# Fitting an antibody to a mixed polar and hydrophobic site

An antibody approaching this site has to cover leucine and methionine side chains while accommodating the charges and amides among them, which are costly to strip of water. The target is a cytoplasmic protein from Gammaproteobacteria, possibly a single domain of it, and the site spans helices and a lysine-bearing loop. Every structure and outcome here is predicted, with no binding measurements behind it.

Target sequence: MDRELAEKTSLLALKIGAAMDNNLALIKDGCSEQEFKNYQQATGKVMGELLTSFMNPIYEQHPSLKPKKMGGEYEVDPKIYK

Starting antibody Fv: VH: EVQLVQSGAEVKKPGASVKVSCKASGYTFTDYTMHWVRQAPGQGLEWIGYIYPDKSYTTYRRKFQGRVTMTADTSTSTVYMELSSLRSEDTAVYYCARAGSPIVFSFGFAYWGQGTLVTVSS VL: DVQVTQSPSSLSASVGDRVTITCRSSQSVDAFWLLRGLSWYLHKPGKAPQLLIYEVSSRASGVPDRFSGSGSGTDFTLTISSLQPEDFATYYCQQTVWDPATFGQGTKVEIK

Modelled complex:
């Protein structure tokens, strides 16, 4: 995968993660504690697969795309997380 | 009930290697990361790295990169941590720890092994 | 690496006292995509660490409500509202937002 497409793909994965994270916050506010914990576990499984199967292969091929918070040097526009 | 049972204490000479095991039970082994944390005498807790057993993905703290290897055996639900080129400052209690959820660090480290003392002395 | 510094390094207290421990991170530990947040542990000699608080303010299962966590950004606090005999231990904060995850140096809570 060339770097330009890899960058777009990495940013998409970060957006997906942020959207799932934001939705989990809504579930925390609007659901029972048990239902929140069930969805927290379900979200964790999906996000683990996103990280290991989707994102990490990109960063192995293109280390310069790895976000700073993940130990890389890539500056992520904060708007990606909104 | 989640349980993590570690191998017994080890005494090693400088320059040797040590391999500590952590056998997991009470949950789906491949769904969660396993972390390693150590505590040297008189010191605080120090995170070493983790392994995700499903695909054997590892992440190591940079100070241990090149000296640590983590592996997983899914048939026995066991994680191993091998630390090579041992020095006296590697003397510590080594813990395995599982995150509270399948998300790598989410819920903190909710489950811990009993600890394995590794002593490095000449 | 993100530095995490606890204050105080040690304190002496009596049963029933209100205890406050602070944790300061060299980088903002705001919620990040799945890599959340700030946790607190209790550690006694000869035992494994015990998770008290995860995600800044959420109590772990079985942890009494006298333990509470708060904070944001770089500054975080663990409060024990009324210290009990079993609470004399060393306390650690841990940030897990930045790779590598890092622990504070510890705060030893001793009986006065």
């Amino acid at each position: 995968m060339d770097r330009e497409l890899a960058e777009k793909t990495s940013l998409l994965a970060l957006k997906i993660g942020a959207a799932m994270d934001n939705n989990l916050a809504l579930i925390k506010d609007g659901c029972s504690e048990q239902e929140f914990k069930n969805y927290q576990q379900a979200t964790g499984k999906v996000m683990g697969e996103l990280l290991t199967s989707f994102m990490n292969p990109i960063y192995e091929q293109h280390p310069s795309l790895k976000p700073k918070k993940m130990g890389g040097e890539y500056e992520v526009d904060p708007k990606i997380y909104k | 009930e989640v349980q993590l049972v570690q191998s017994g204490a080890e005494v090693k000479k400088p320059g040797a290697s040590v391999k500590v095991s952590c056998k997991a039970s009470g949950y789906t082994f491949t769904d969660y990361t396993m972390h390693w944390v150590r505590q040297a005498p008189g010191q605080g807790l120090e995170w070493i790295g983790y392994i995700y057993p499903d695909k054997s993905y590892t992440t190591y703290r940079r100070k241990f990169q090149g000296r640590v290897t983590m592996t997983a055996d899914t048939s026995t639900s066991t994680v191993y941590m091998e630390l090579s080129s041992l020095r006296s400052e590697d003397t510590a209690v080594y813990y395995c720890a599982r995150a509270g959820s399948p998300i790598v660090f989410s819920f903190g480290f909710a489950y811990w092994g009993q600890g394995t003392l590794v002593t490095v002395s000449s | 690496d993100v530095q995490v510094t606890q204050s105080p390094s040690s304190l002496s207290a009596s049963v029933g006292d209100r205890v406050t421990i602070t944790c300061r991170s060299s980088q903002s530990v705001d919620a990040f995509w799945l890599l959340r947040g700030l946790s607190w542990y209790l550690h006694k000699p000869g035992k494994a660490p015990q998770l008290l608080i995860y995600e800044v303010s959420s109590r772990a299962s079985g942890v009494p409500d006298r333990f509470s966590g708060s904070g944001s950004g770089t500054d975080f606090t663990l409060t024990i509202s009324s210290l009990q005999p079993e609470d004399f231990a060393t306390y650690y904060c841990q940030q897990t937002v930045w790779d590598p995850a890092t622990f504070g140096q510890g705060t030893k809570v001793e009986i006065k």

HC and LC mark the antibody's heavy and light chains, each numbered sequentially.

## Candidate 1: HC Tyr57

Swapping HC tyrosine 57 to serine leaves predicted binding essentially unchanged. In CDR-H2, the tyrosine rests against target Thr52 and hydrogen-bonds to its backbone, whereas serine only grazes target Thr52 and Asn56. The ring's contacts apparently count for little. The starting design remains the best design so far.

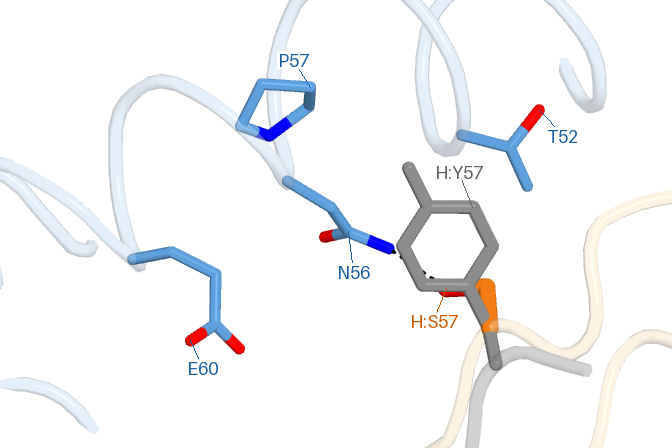
HC tyrosine 57 (gray) to serine (orange), with target Thr52, Asn56, Pro57 and Glu60 in blue. In every panel, a dashed line is a polar contact in that particular model; the discussion ignores those that don't recur across predictions.

## Candidate 2: HC Tyr52, LC Asp30 and Trp98

Together, HC tyrosine 52 to leucine, LC aspartate 30 to leucine and LC tryptophan 98 to glutamine are predicted to impair binding. Originally the tyrosine meets target Thr52, the aspartate brushes target Lys69, and the CDR-L3 tryptophan lies against target Lys68 and Lys69. Losing aromatic surface may hurt, but the variant cannot be placed reliably.

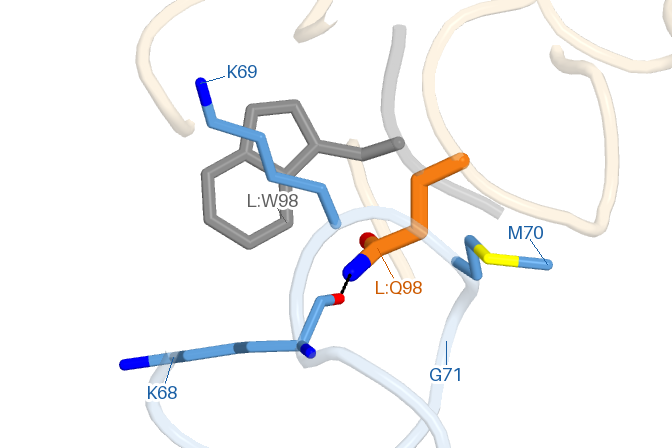
LC tryptophan 98 to glutamine, beside target Lys68, Lys69 and Met70.

## Candidate 3: HC Lys55 and Phe107

With HC lysine 55 to aspartate and HC phenylalanine 107 to isoleucine, predicted binding is reduced. The lysine forms a salt bridge with target Glu49 and a hydrogen bond with target Ser53; the CDR-H3 phenylalanine contacts target Gln40. The new pose is uncertain, although reversing the charge near a glutamate could turn attraction into repulsion.

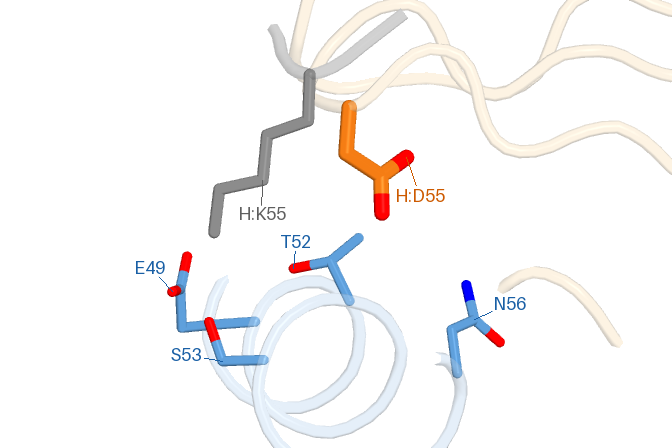
HC lysine 55 to aspartate, with target Glu49, Thr52 and Ser53.

## Candidate 4: HC Tyr52, LC Trp33 and Asp99

Combining HC tyrosine 52 to glutamine, LC tryptophan 33 to threonine and LC aspartate 99 to tyrosine is expected to reduce affinity. The tryptophan, a framework residue, covers target Leu14, Gly17, Ala18, Met47 and Met55, a patch probably too broad for threonine. The other swaps disturb residues touching target Thr52, Lys69 and Met70. Without a dependable pose, the cause stays open.

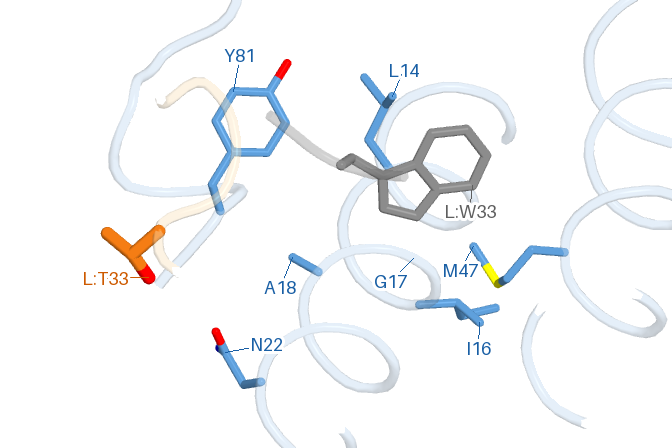
LC tryptophan 33 to threonine, overlaid on the earlier design's pose, with target Leu14, Gly17, Ala18 and Met47.

## Candidate 5: HC Phe107, LC Arg36 and Asp99

This candidate takes HC phenylalanine 107 to leucine, LC arginine 36 to lysine and LC aspartate 99 to glutamate, and is predicted to bind more tightly. Leucine still meets target Gln40, and glutamate preserves both the backbone hydrogen bond to target Lys69 and the packing against target Met70. Lysine loses arginine's salt bridge to target Asp21, while HC Tyr52 gains contact with target Gly48. These contacts do not readily explain the gain. All three swaps carry forward.

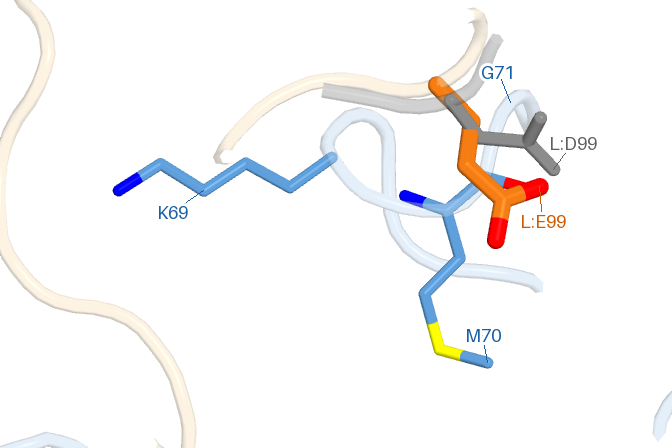
LC aspartate 99 to glutamate, beside target Lys69, Met70 and Gly71.

## Candidate 6: HC Tyr52 and Pro102

Changing HC tyrosine 52 to serine and HC proline 102 to asparagine is predicted to impair binding. Serine makes no lasting contact where the ring covers target Gly48 and Thr52. In CDR-H3, asparagine meets target Gly44 and Lys45, whereas proline meets Gln41 and Gly44. Lost packing and a looser loop are both plausible costs.

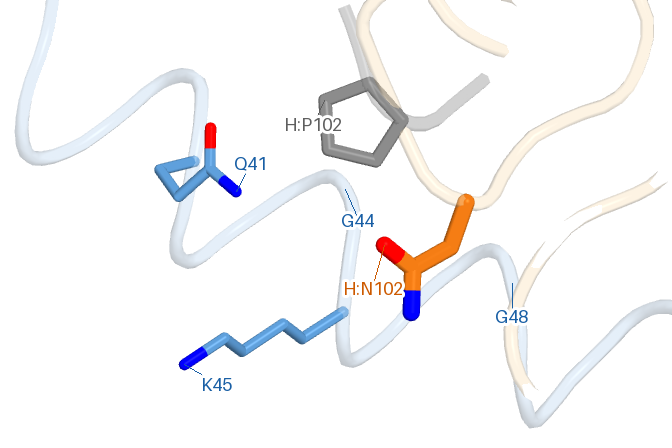
HC proline 102 to asparagine, with target Gln41, Gly44 and Lys45.

## Candidate 7: LC Phe32

On its own, LC phenylalanine 32 to histidine is expected to enhance affinity. This CDR-L1 phenylalanine sits against target Lys69, Met70 and Tyr81. Histidine keeps the Tyr81 contact and hydrogen-bonds to Lys69, suggesting that a polar ring better suits this partly polar spot. The histidine joins the best design so far.

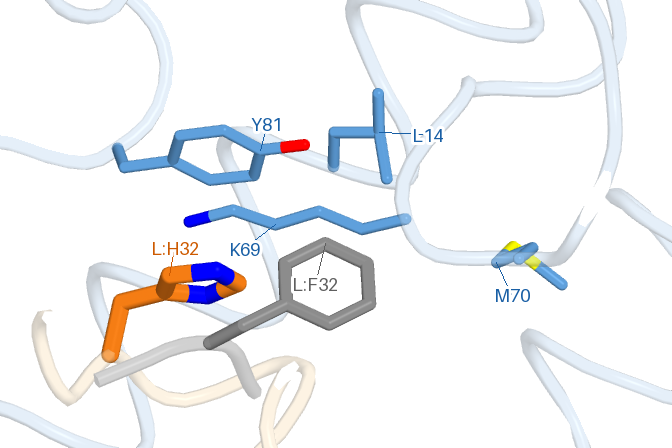
LC phenylalanine 32 to histidine, among target Lys69, Met70 and Tyr81.

## Candidate 8: HC Asp54, Lys55 and Ile103

After swapping HC aspartate 54 to leucine, HC lysine 55 to asparagine and HC isoleucine 103 to histidine, predicted binding is sharply reduced. Leucine removes a like charge near target Glu49, but asparagine forfeits the salt bridge to it. Histidine touches target Gly44, replacing isoleucine's broader packing against target Leu24, Gln40, Thr43 and Met47. These losses presumably outweigh any relief from repulsion.

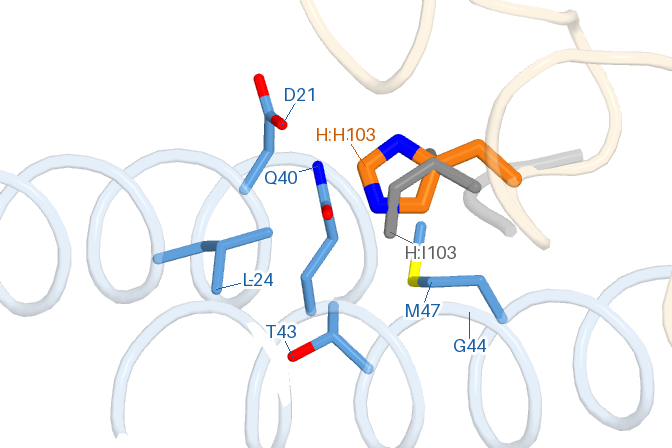
HC isoleucine 103 to histidine, with target Leu24, Gln40, Thr43, Gly44 and Met47.

## Candidate 9: HC Pro102 and Ile103, LC Trp33

The candidate with HC proline 102 to glycine, HC isoleucine 103 to asparagine and LC tryptophan 33 to phenylalanine is predicted to bind far more weakly. The pose shifts, and glycine loses proline's packing against target Gln40 and Gln41. Asparagine still reaches target Met47, while phenylalanine keeps target Leu14 but leaves Gly17 and Ala18. New backbone hydrogen bonds to target Gly44 and Asp21 seem not to compensate.

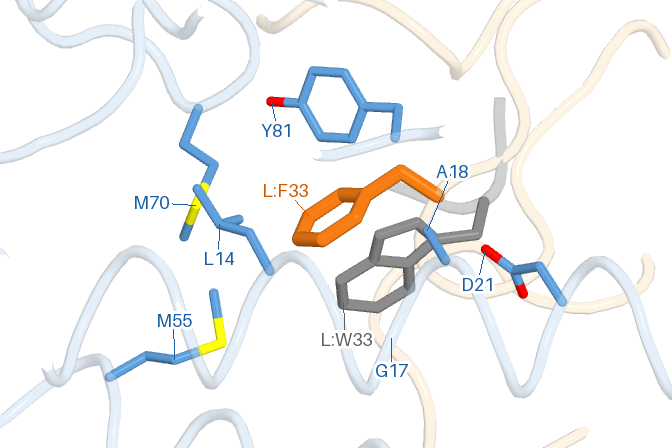
LC tryptophan 33 to phenylalanine, with target Leu14, Asp21 and Met55.

## Candidate 10: HC Tyr32 and Pro102, LC Trp33

Taking HC tyrosine 32 to threonine, HC proline 102 to tyrosine and LC tryptophan 33 to glutamine is expected to reduce affinity greatly. The swaps remove a CDR-H1 side chain hydrogen-bonded to target Gln41, the proline against target Gln40 and Gln41, and the ring over target Leu14 and Met47. Glutamine seems ill suited to that greasy patch, but no trustworthy pose is available to check.

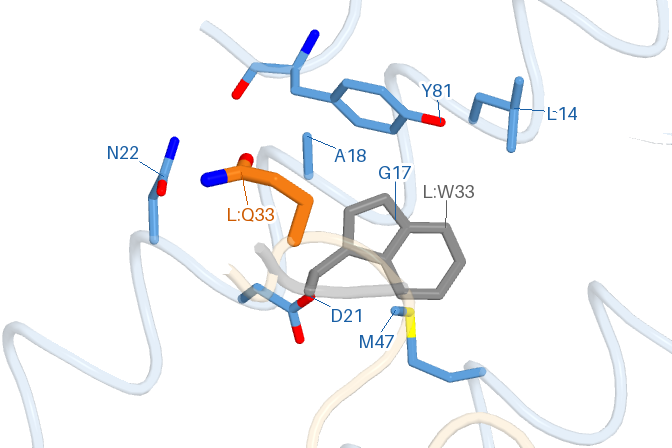
LC tryptophan 33 to glutamine, with target Leu14, Asp21 and Met47.

## Candidate 11: HC Ser101

The single swap of HC serine 101 to glutamate is predicted to impair binding. Serine hardly reaches target Gln40, whereas glutamate packs against it and forms a hydrogen bond. Despite other gains, HC Tyr32 loses its bond to target Gln41, HC Ile103 leaves target Met47, and LC Trp33 leaves target Asp21. Accommodating the longer side chain may unsettle the surrounding interface.

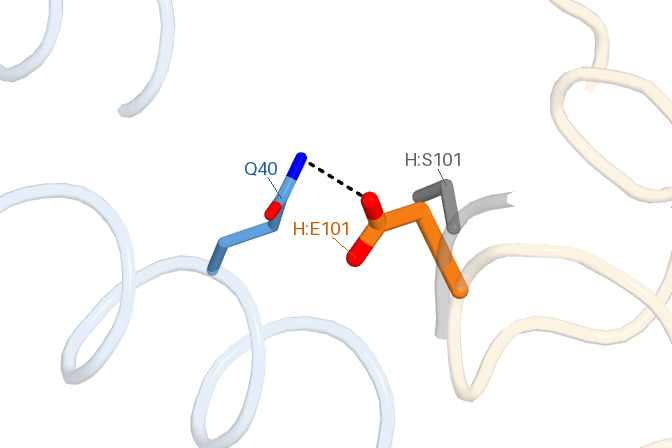
HC serine 101 to glutamate, beside target Gln40.

## Candidate 12: HC Pro102, LC Leu35

With HC proline 102 to aspartate and LC leucine 35 to isoleucine, predicted binding is greatly reduced. The original residues contact target Gln40 and Gln41, and target Lys69, respectively. Freeing the proline's backbone or moving the leucine's branch point could spoil the fit, though the modelled complex is too uncertain to tell.

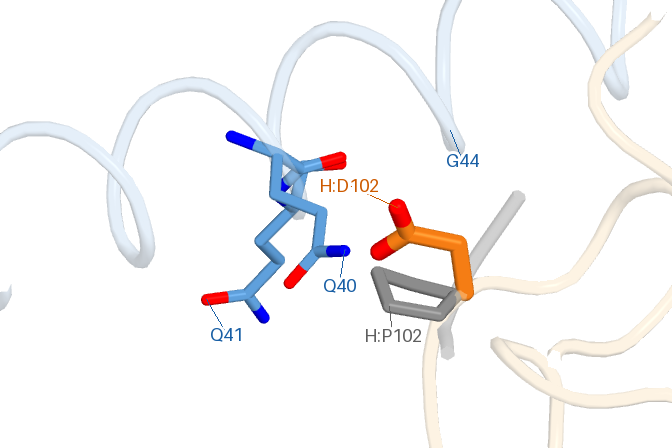
HC proline 102 to aspartate, with target Gln40, Gln41 and Gly44.

## Candidate 13: HC Ser101, LC Val97

Pairing HC serine 101 to aspartate with LC valine 97 to alanine is predicted to improve binding. Aspartate settles against target Gln40, perhaps fitting more easily than the longer glutamate. Alanine trades valine's packing against target Lys69 for a backbone hydrogen bond, and LC Leu34 and Leu35 gain contacts along that target loop. Either swap could be responsible, and both are kept.

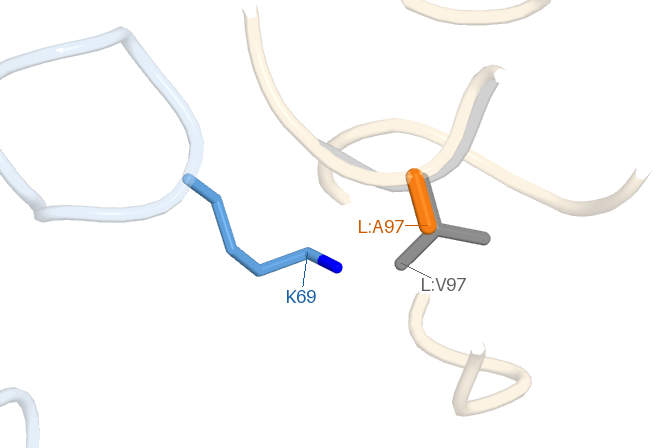
LC valine 97 to alanine, beside target Lys69.

## Candidate 14: HC Ile103, LC Trp33

Swapping HC isoleucine 103 to asparagine and LC tryptophan 33 to phenylalanine is expected to enhance affinity. Asparagine retains target Met47 but releases Gln40 and Thr43. Phenylalanine covers the same patch as tryptophan, without the hydrogen bond to target Leu14. Neighbours may benefit: HC Asp101 now hydrogen-bonds to target Gln40, HC Phe105 reaches target Met47, and LC Leu34 reaches target Leu14.

Both swaps enter the best design so far. Their presence in candidate 9 points to the glycine as the liability there, although the backgrounds also differ.

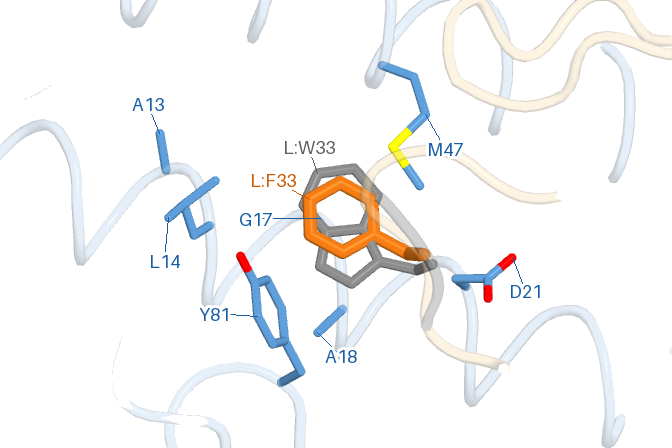
LC tryptophan 33 to phenylalanine, with target Leu14, Gly17, Ala18, Asp21, Met47 and Tyr81.

## Candidate 15: HC Pro102, LC Lys36

With HC proline 102 to glycine and LC lysine 36 to serine, the antibody is predicted to bind much more weakly. Glycine only skims the helix where proline meets target Gln40 and Gln41, and the flanking HC Asp101 and Asn103 lose interactions, consistent with a slackened loop. Serine also loses the salt bridge that lysine by now makes with target Asp21. Neither swap is kept.

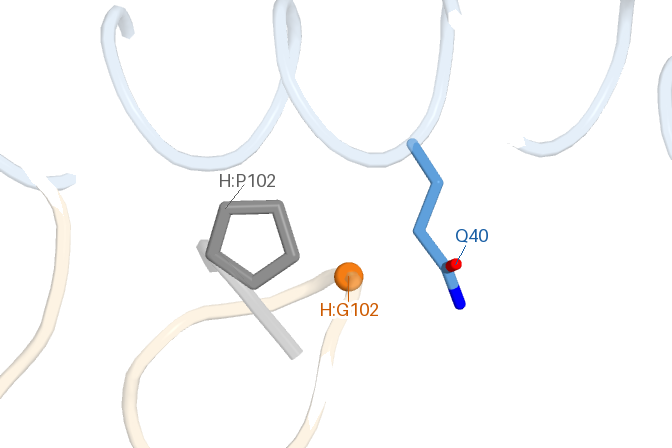
HC proline 102 to glycine near target Gln40, with the old binder overlaid on the new pose.

## The resulting design

Candidate 14 is the overall best, predicted to bind far more tightly than the start, with a confidently modelled interface. It carries HC Asp101, Asn103 and Leu107, and LC His32, Phe33, Lys36, Ala97 and Glu99.

Final sequence: VH: EVQLVQSGAEVKKPGASVKVSCKASGYTFTDYTMHWVRQAPGQGLEWIGYIYPDKSYTTYRRKFQGRVTMTADTSTSTVYMELSSLRSEDTAVYYCARAGDPNVFSLGFAYWGQGTLVTVSS VL: DVQVTQSPSSLSASVGDRVTITCRSSQSVDAHFLLKGLSWYLHKPGKAPQLLIYEVSSRASGVPDRFSGSGSGTDFTLTISSLQPEDFATYYCQQTAWEPATFGQGTKVEIK

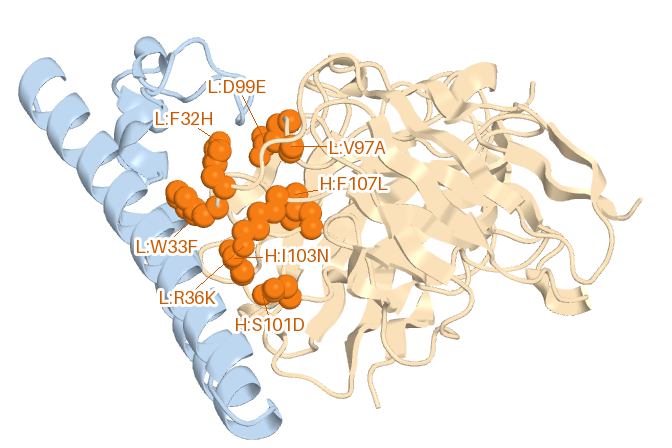
The final complex, with the target pale blue, the antibody pale orange and side chains differing from the start as orange spheres.

## What this target wants from a binder

The predictions favor an aromatic ring at LC 33 over target Leu14, Gly17, Ala18 and Met47, with phenylalanine sufficient. LC Leu34 and HC Val104 and Phe105 extend the hydrophobic cover. Near target Lys69, they favor a polar ring at LC 32, alongside packing from LC Trp98 and backbone hydrogen bonds from LC 97 and 99.

The favored design also keeps proline at HC 102, a short acid at HC 101, an aromatic at HC 52, and positive charges at HC 55 and LC 36 facing target Glu49 and Asp21.

The predictions argue against glutamate at HC 101. They also disfavor replacing HC Pro102 or Tyr52, removing those positive charges, or putting a polar, nonaromatic residue at LC 33, though these warnings rest on combined swaps.